The target is a bacterial PIN domain-containing protein. Its site is a mostly helical surface where exposed hydrophobic side chains lie among acidic ones.

Target sequence: MANDAARGTLVDSNVLIDLFTEDPTWCAWSFDRLAAAADRGPLLINHVIYAEVSVRFTRYEDLEEALGRDAFLRAELPWTAAFLAGKCFLGYRSRGGTKTSPLPDFFIGAHAAVMKLPLLTRDTARYRTYFPTVELITPES

Starting design, a 91-residue minibinder: INMKKVRLKMQEIRAHRRAPSVPPEDYEAYVRGVYAGVAEHLSGAGREELERLKDEGLARLRASTDPASRRRALLQALRTGFGHALENLID

Modelled complex:
């Protein structure tokens, strides 16, 4: 139904890493917010999020088991989001940023912006600066 | 990475993901099914306590009459069962 349409939530890698590594400070918050998002609608990740989480796993099969078959929709990054990420990277460099290629956060924030998805994340500073229209679910929200 | 804990945490996330599609008349059966799955991770006193927690969750669900309170009771029952299992997980 239109008013019951499940609105997805894009889940940033830091939330999943907190959960999988049992971060002593943030695991409880990240789990609680992830469960609340799951109650509201689908949980989405993309390849950039997957890649960042994968750093904490030795074997592909272990990461696949942790994510499971049904827990997440694996969404494609839209080409318009990739373009926006590049534009935001230009803004980053004009503010004195020193990285020579777009950071993962630009792709993740752009995905949320273009698809109008809430973004669940523990770390907000770059998203607020470059993607002010994105609804952030954060420790301060 | 403790894969046994990860499996249980993700089992809970999947239960929360499915809960919105459960018809209200099926809430009790859903709770029973979730607790049966959680019980597979426990033995002895931990499993016995899970059974008591299940009975308490079902009682709160039965006492809840409006849709919002019934849904809160459902979600609380899920959190209680999985929280107990994480504290009492066997190797």
């Amino acid at each position: 139904m239109a008013n019951d349409a499940a609105r997805g939530t894009l889940v940033d890698s830091n939330v999943l890493i907190d959960l999988f590594t049992e971060d002593p400070t943030w695991c409880a918050w990240s789990f609680d917010r992830l469960a609340a998002a799951a109650d509201r609608g689908p949980l989405l990740i993309n390849h950039v999020i997957y890649a960042e989480v994968s750093v904490r796993f030795t074997r592909y099969e272990d990461l696949e088991e942790a994510l499971g078959r049904d827990a997440f929709l694996r969404a494609e990054l839209p080409w318009t989001a990739a373009f926006l990420a590049g534009k935001c990277f230009l803004g980053y460099r004009s503010r004195g940023g020193t990285k020579t290629s777009p950071l993962p956060d630009f792709f993740i924030g752009a995905h949320a912006a273009v698809m109008k998805l809430p973004l669940l994340t523990r770390d907000t500073a770059r998203y607020r600066t470059y993607f002010p229209t994105v609804e952030l679910i954060t420790p301060e929200s | 990475i403790n894969m046994k804990k990860v499996r249980l945490k993700m089992q809970e996330i999947r239960a929360h993901r499915r809960a919105p599609s459960v018809p209200p008349e099926d809430y009790e059966a859903y709770v029973r099914g979730v607790y049966a799955g959680v019980a597979e991770h426990l033995s002895g006193a931990g499993r016995e306590e899970l059974e008591r927690l299940k009975d308490e969750g079902l009682a709160r669900l039965r006492a809840s009459t409006d849709p919002a309170s019934r849904r809160r009771a459902l979600l609380q029952a899920l959190r209680t069962g999985f929280g107990h299992a994480l504290e009492n997980l066997i190797d």

The binder lays its first helix along the site, from target Phe20 and Glu22 past Phe31 to Asp39, with further contacts from its fourth helix. Nothing here is measured: all structures and effects on binding are computed predictions. Each step modifies the current lead, initially the starting design.

Step 1 is Lys9Ala, and predicted binding is reduced. In the first helix, Lys9 lies against target Leu19 and Phe31 and forms a salt bridge with target Glu22. Alanine only grazes the hydrophobic pair and cannot form the bridge; either loss may matter in this background.

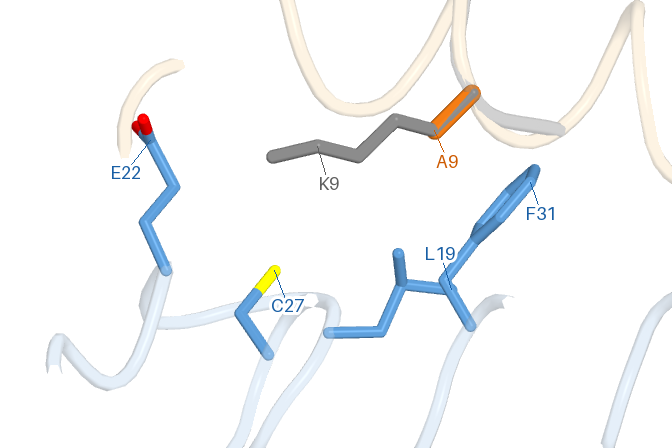
Lys9Ala beside target Leu19, Glu22 and Phe31, with the old side chain gray, the new one orange and target residues blue. Dashes in these pictures mark polar contacts in a single prediction; the discussion ignores those that don't recur across predictions.

Step 2, Ile1Met + Arg7His + Arg17Asn, greatly reduces predicted binding. In the lead, the terminal Ile1 touches target Phe20 and Phe57, Arg7 pairs with target Glu65, and Arg17 hydrogen-bonds to the backbone of target Ala38. The variant cannot be placed reliably, and the damage cannot be assigned to one substitution.

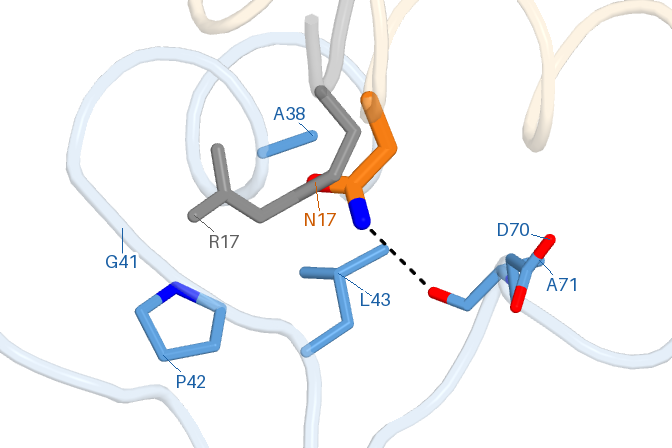
Arg17Asn near target Ala38, Gly41 and Pro42.

With Met10Gln in step 3, predicted binding falls sharply. Met10, midway along the first helix, rests against target Phe20 and Phe72; glutamine meets target Ala66 and Gly68 instead, and binder His16 loses its hydrogen bond to target Asp39. A polar amide probably suits this aromatic patch poorly.

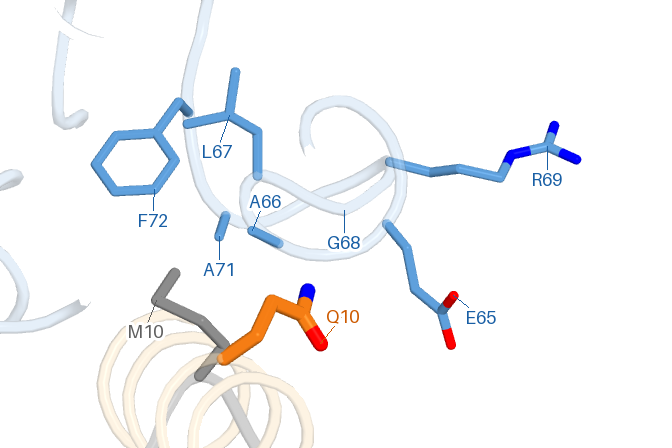
Met10Gln with target Ala66, Gly68 and Phe72.

Step 4 combines Asn2Asp + Arg17Pro + Arg79Asn, and predicted binding is much reduced. No dependable bound arrangement emerges. Proline cannot replace Arg17's hydrogen bond and may distort the helix, while asparagine cannot keep the fourth helix's salt bridge to target Asp32. Their separate costs are unknown.

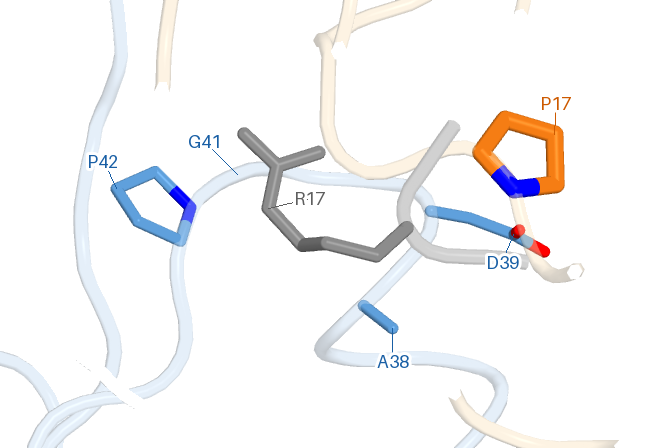
Arg17Pro beside target Ala38, Asp39, Gly41 and Pro42.

Asn2Asp + Arg7Lys + Ile13Asp, step 5, brings a large reduction in predicted binding. Ile13 normally sits among target Phe31, Leu34 and Ala35. Burying a carboxylate there is a plausible penalty, although the variant's position is uncertain and the other substitutions may contribute.

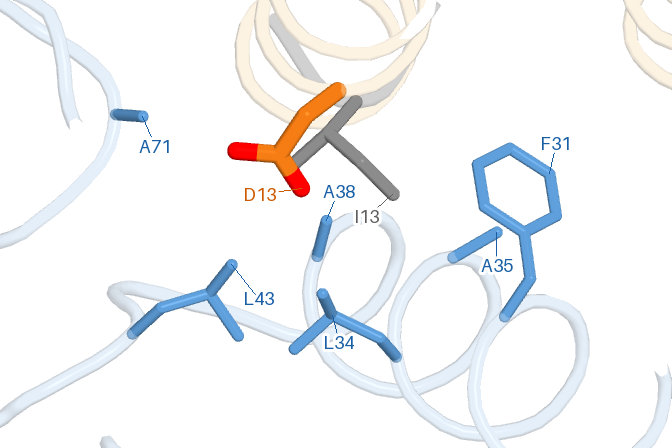
Ile13Asp, overlaid on the lead's pose, with target Phe31, Leu34 and Ala35.

In step 6, Arg7His + Met10Phe + Arg14Met strongly reduces predicted binding. The original residues contact target Glu65, Phe20, Phe72 and Ala71; the new contacts are unresolved. Histidine probably gives up the salt bridge, and a rigid ring may not fit where flexible methionine does.

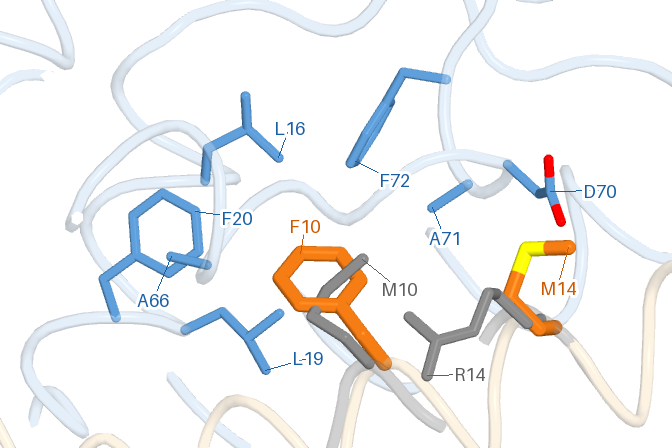
Met10Phe and Arg14Met near target Phe20, Ala71 and Phe72.

Step 7 makes His16Leu, which reduces predicted binding. Leucine keeps the contact with target Ala35 but cannot hydrogen-bond to target Asp39. Binder Arg71 picks up a salt bridge to that aspartate, apparently without making up the loss.

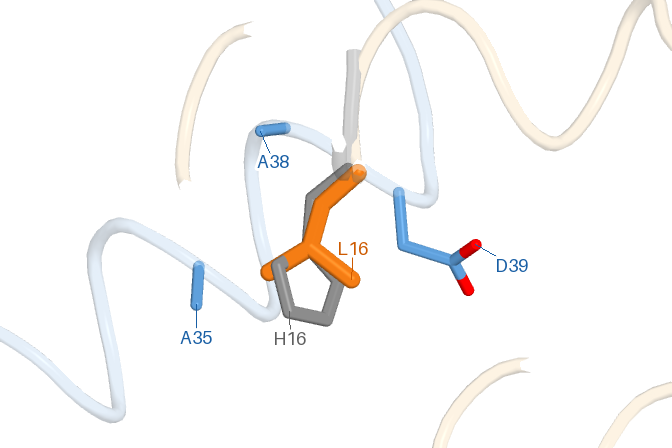
His16Leu with target Ala35, Ala38 and Asp39.

Ile13Leu follows in step 8, and predicted binding is reduced. Leucine touches the same target Phe31, Leu34 and Ala35, but binder Arg17 loses its packing against target Ala38, Gly41 and Pro42. The different branching may shift how the next helical turn sits.

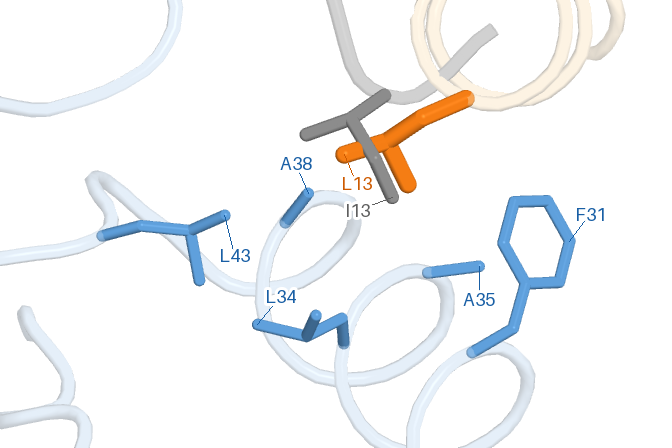
Ile13Leu among target Phe31, Leu34, Ala35 and Ala38.

At step 9, Arg14Pro reduces predicted binding severely. Arg14 leans on target Ala71, whereas the variant has no trustworthy placement. Proline lacks the backbone NH needed for helical hydrogen bonding, so it likely disrupts the main contact helix.

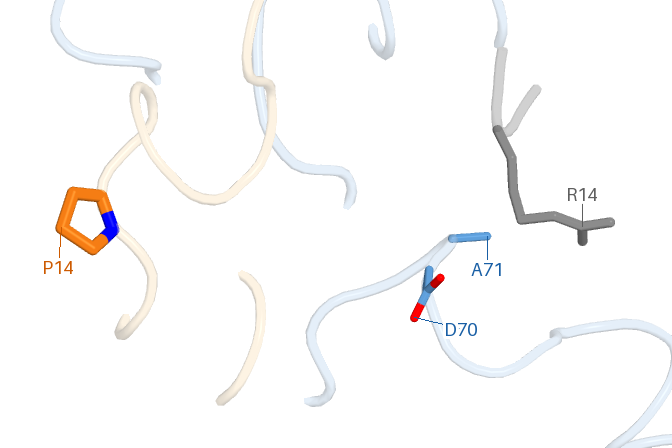
Arg14Pro, overlaid on the lead's pose, near target Asp70 and Ala71.

Step 10 is Lys9Gln + Pro20Leu + Arg71His; predicted binding is reduced. Glutamine loses the bridge to target Glu22 and only brushes target Leu19, Cys27 and Phe31. Binder Leu20 retains proline's contact with target Asp39, while His71 makes no lasting contact. The change at position 9 echoes step 1 but is not isolated.

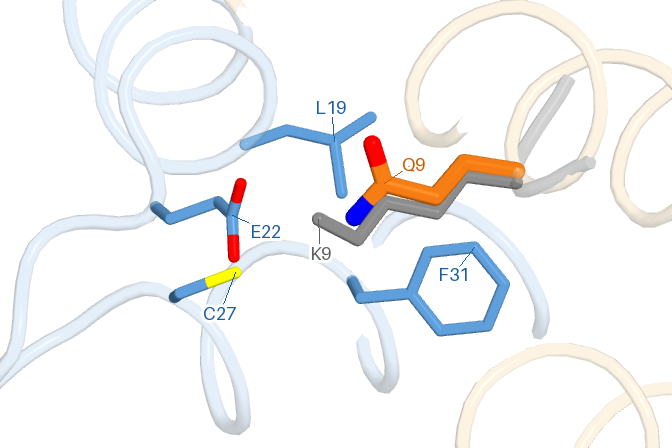
Lys9Gln with target Leu19, Glu22, Cys27 and Phe31.

For Ile13Gln, step 11, predicted binding is greatly reduced. The complex becomes too uncertain to assign contacts. This single substitution suggests that the patch formed by target Phe31, Leu34 and Ala35 disfavors even an uncharged polar group.

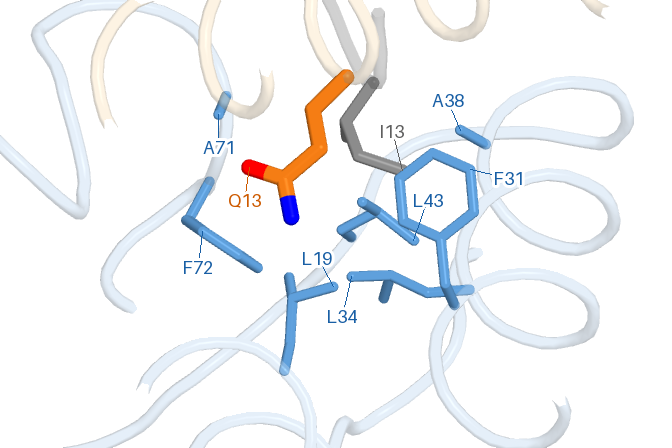
Ile13Gln, overlaid on the lead's pose, beside target Phe31, Leu34 and Ala38.

Step 12, Met3Ala + Glu12Thr + Ile13Val, sharply reduces predicted binding. All three side chains shrink: Met3 had touched target Asp62 and Glu65, and both Glu12 and Ile13 had touched target Phe31. Lost packing is a reasonable explanation, but no reliable structure confirms it.

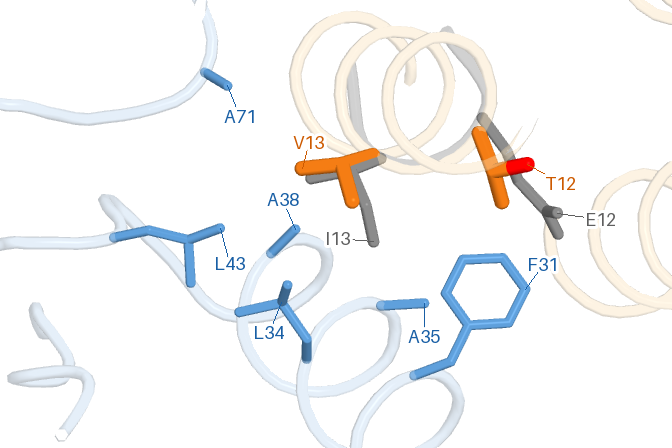
Ile13Val and Glu12Thr near target Phe31, Leu34 and Ala35.

Step 13 is Lys5Phe, and predicted binding is improved. Near the start of the first helix, Lys5 forms a salt bridge with target Glu22; phenylalanine instead lies across target Leu19, Glu22 and Cys27. Binder Lys9 also loses its bridge to that glutamate, so the added nonpolar packing appears to outweigh the charge pairing. This variant becomes the current lead.

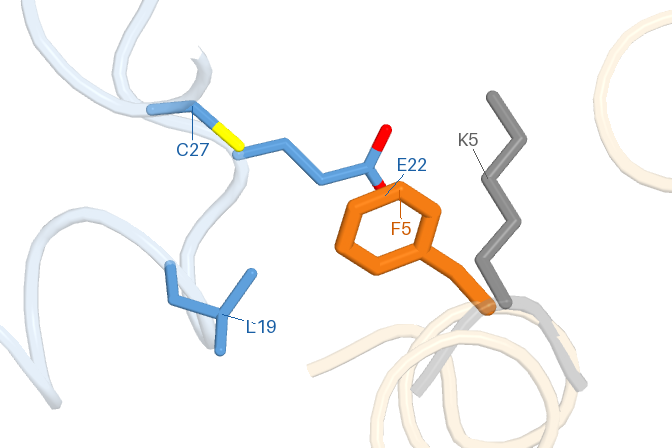
Lys5Phe with target Leu19, Glu22 and Cys27.

In step 14, Lys9Ala + Arg71Tyr + Gly83Ser reduces predicted binding. Ala9 reaches target Phe31 but no longer Leu19. On the fourth helix, Tyr71 gains a hydrogen bond to target Asp39, and position 83 remains off the interface. Binder Arg14 loses the packing and salt bridge it has with target Asp70 in this lead. Which substitution is responsible is unclear.

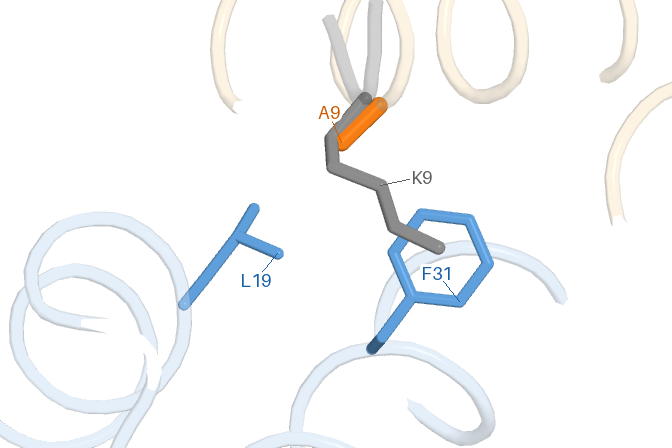
Lys9Ala beside target Leu19 and Phe31.

Arg17Ala, step 15, leaves predicted binding far lower. The long arginine lies along target Ala38, Gly41 and Pro42, where a helix gives way to a loop. Alanine scarcely reaches target Ala38, suggesting that this end of the interface depends on side-chain length.

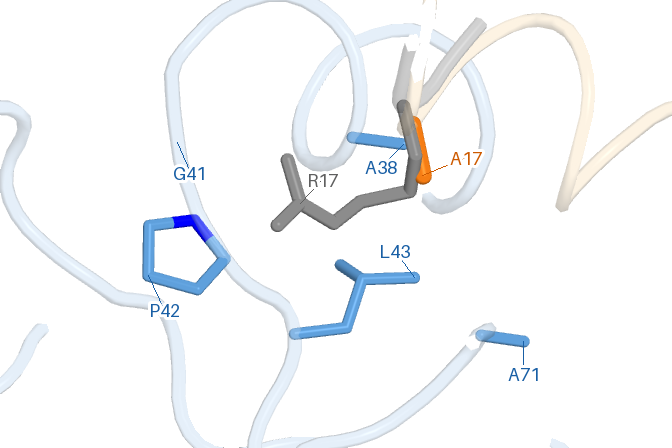
Arg17Ala with target Ala38, Gly41 and Pro42.

Step 16 combines Lys9Ala + Glu12Gly + Val38Ile, and predicted binding improves. Ala9 keeps contact with target Leu19, Gly12 largely withdraws from target Phe31, and binder position 38, in the second helix, stays clear of the target. Binder Arg79 gains packing on target Ala35 and Ala36, though it nears the like-charged target Arg33, and binder Arg14 loses its bridge to target Asp70. Smaller side chains may let the fourth helix settle closer, but the contacts do not establish a cause. All three substitutions enter the current lead.

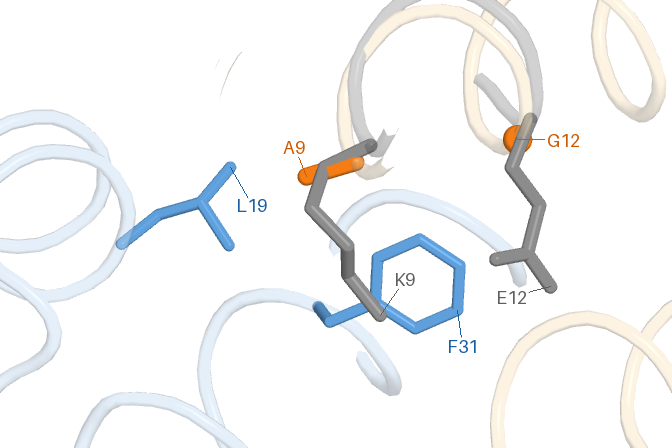
Lys9Ala and Glu12Gly near target Leu19 and Phe31.

With Glu25Arg in step 17, predicted binding is essentially unchanged. Neither side chain at this second-helix position makes a stable target contact, which probably explains why reversing the charge matters little. The substitution is not kept.

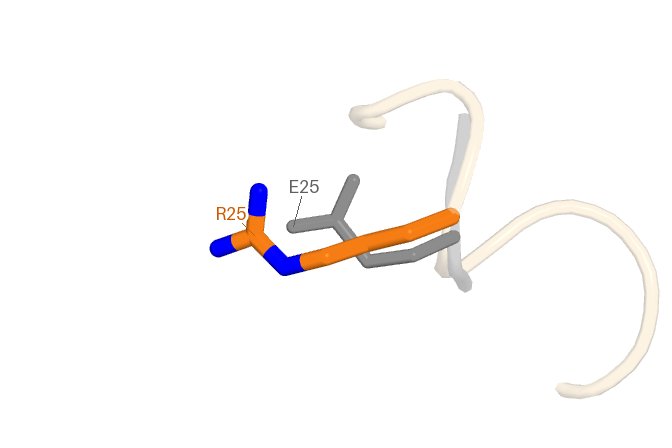
Glu25Arg, with no target residue close enough to draw.

The best design is the lead from step 16, carrying Lys5Phe + Lys9Ala + Glu12Gly + Val38Ile. Its predicted binding is greatly improved over the start, and its interface is modelled with confidence.

Final sequence: INMKFVRLAMQGIRAHRRAPSVPPEDYEAYVRGVYAGIAEHLSGAGREELERLKDEGLARLRASTDPASRRRALLQALRTGFGHALENLID

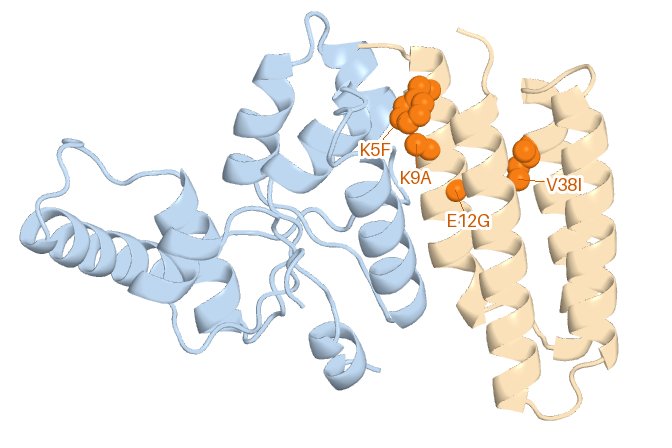
The final complex, with the target pale blue, the binder pale orange and the side chains that differ from the start as orange spheres.

The predictions favor an unbroken first helix with a hydrophobic face: an aromatic Phe5 against target Leu19 and Cys27, a flexible Met10 against target Phe20 and Phe72, and Ile13 against target Phe31, Leu34 and Ala35, where even leucine does less well. Farther along, they favor a hydrogen-bonding His16 at target Asp39 and a long Arg17 reaching the backbone of target Ala38 and the adjoining loop.

Other modelled contacts are not tested individually: binder Ile1 and Val6 cover target Phe20, Arg7 pairs with target Glu65, Arg79 pairs with target Asp32 and Asp39, and binder Phe82 and Leu86 meet target Phe31. Small residues at binder positions 9 and 12 are favored only as tested together, alongside Phe5 and Ile38. The predictions argue against polar residues at 10 or 13, a short side chain at 17, and proline within the contacting stretch from 5 to 17.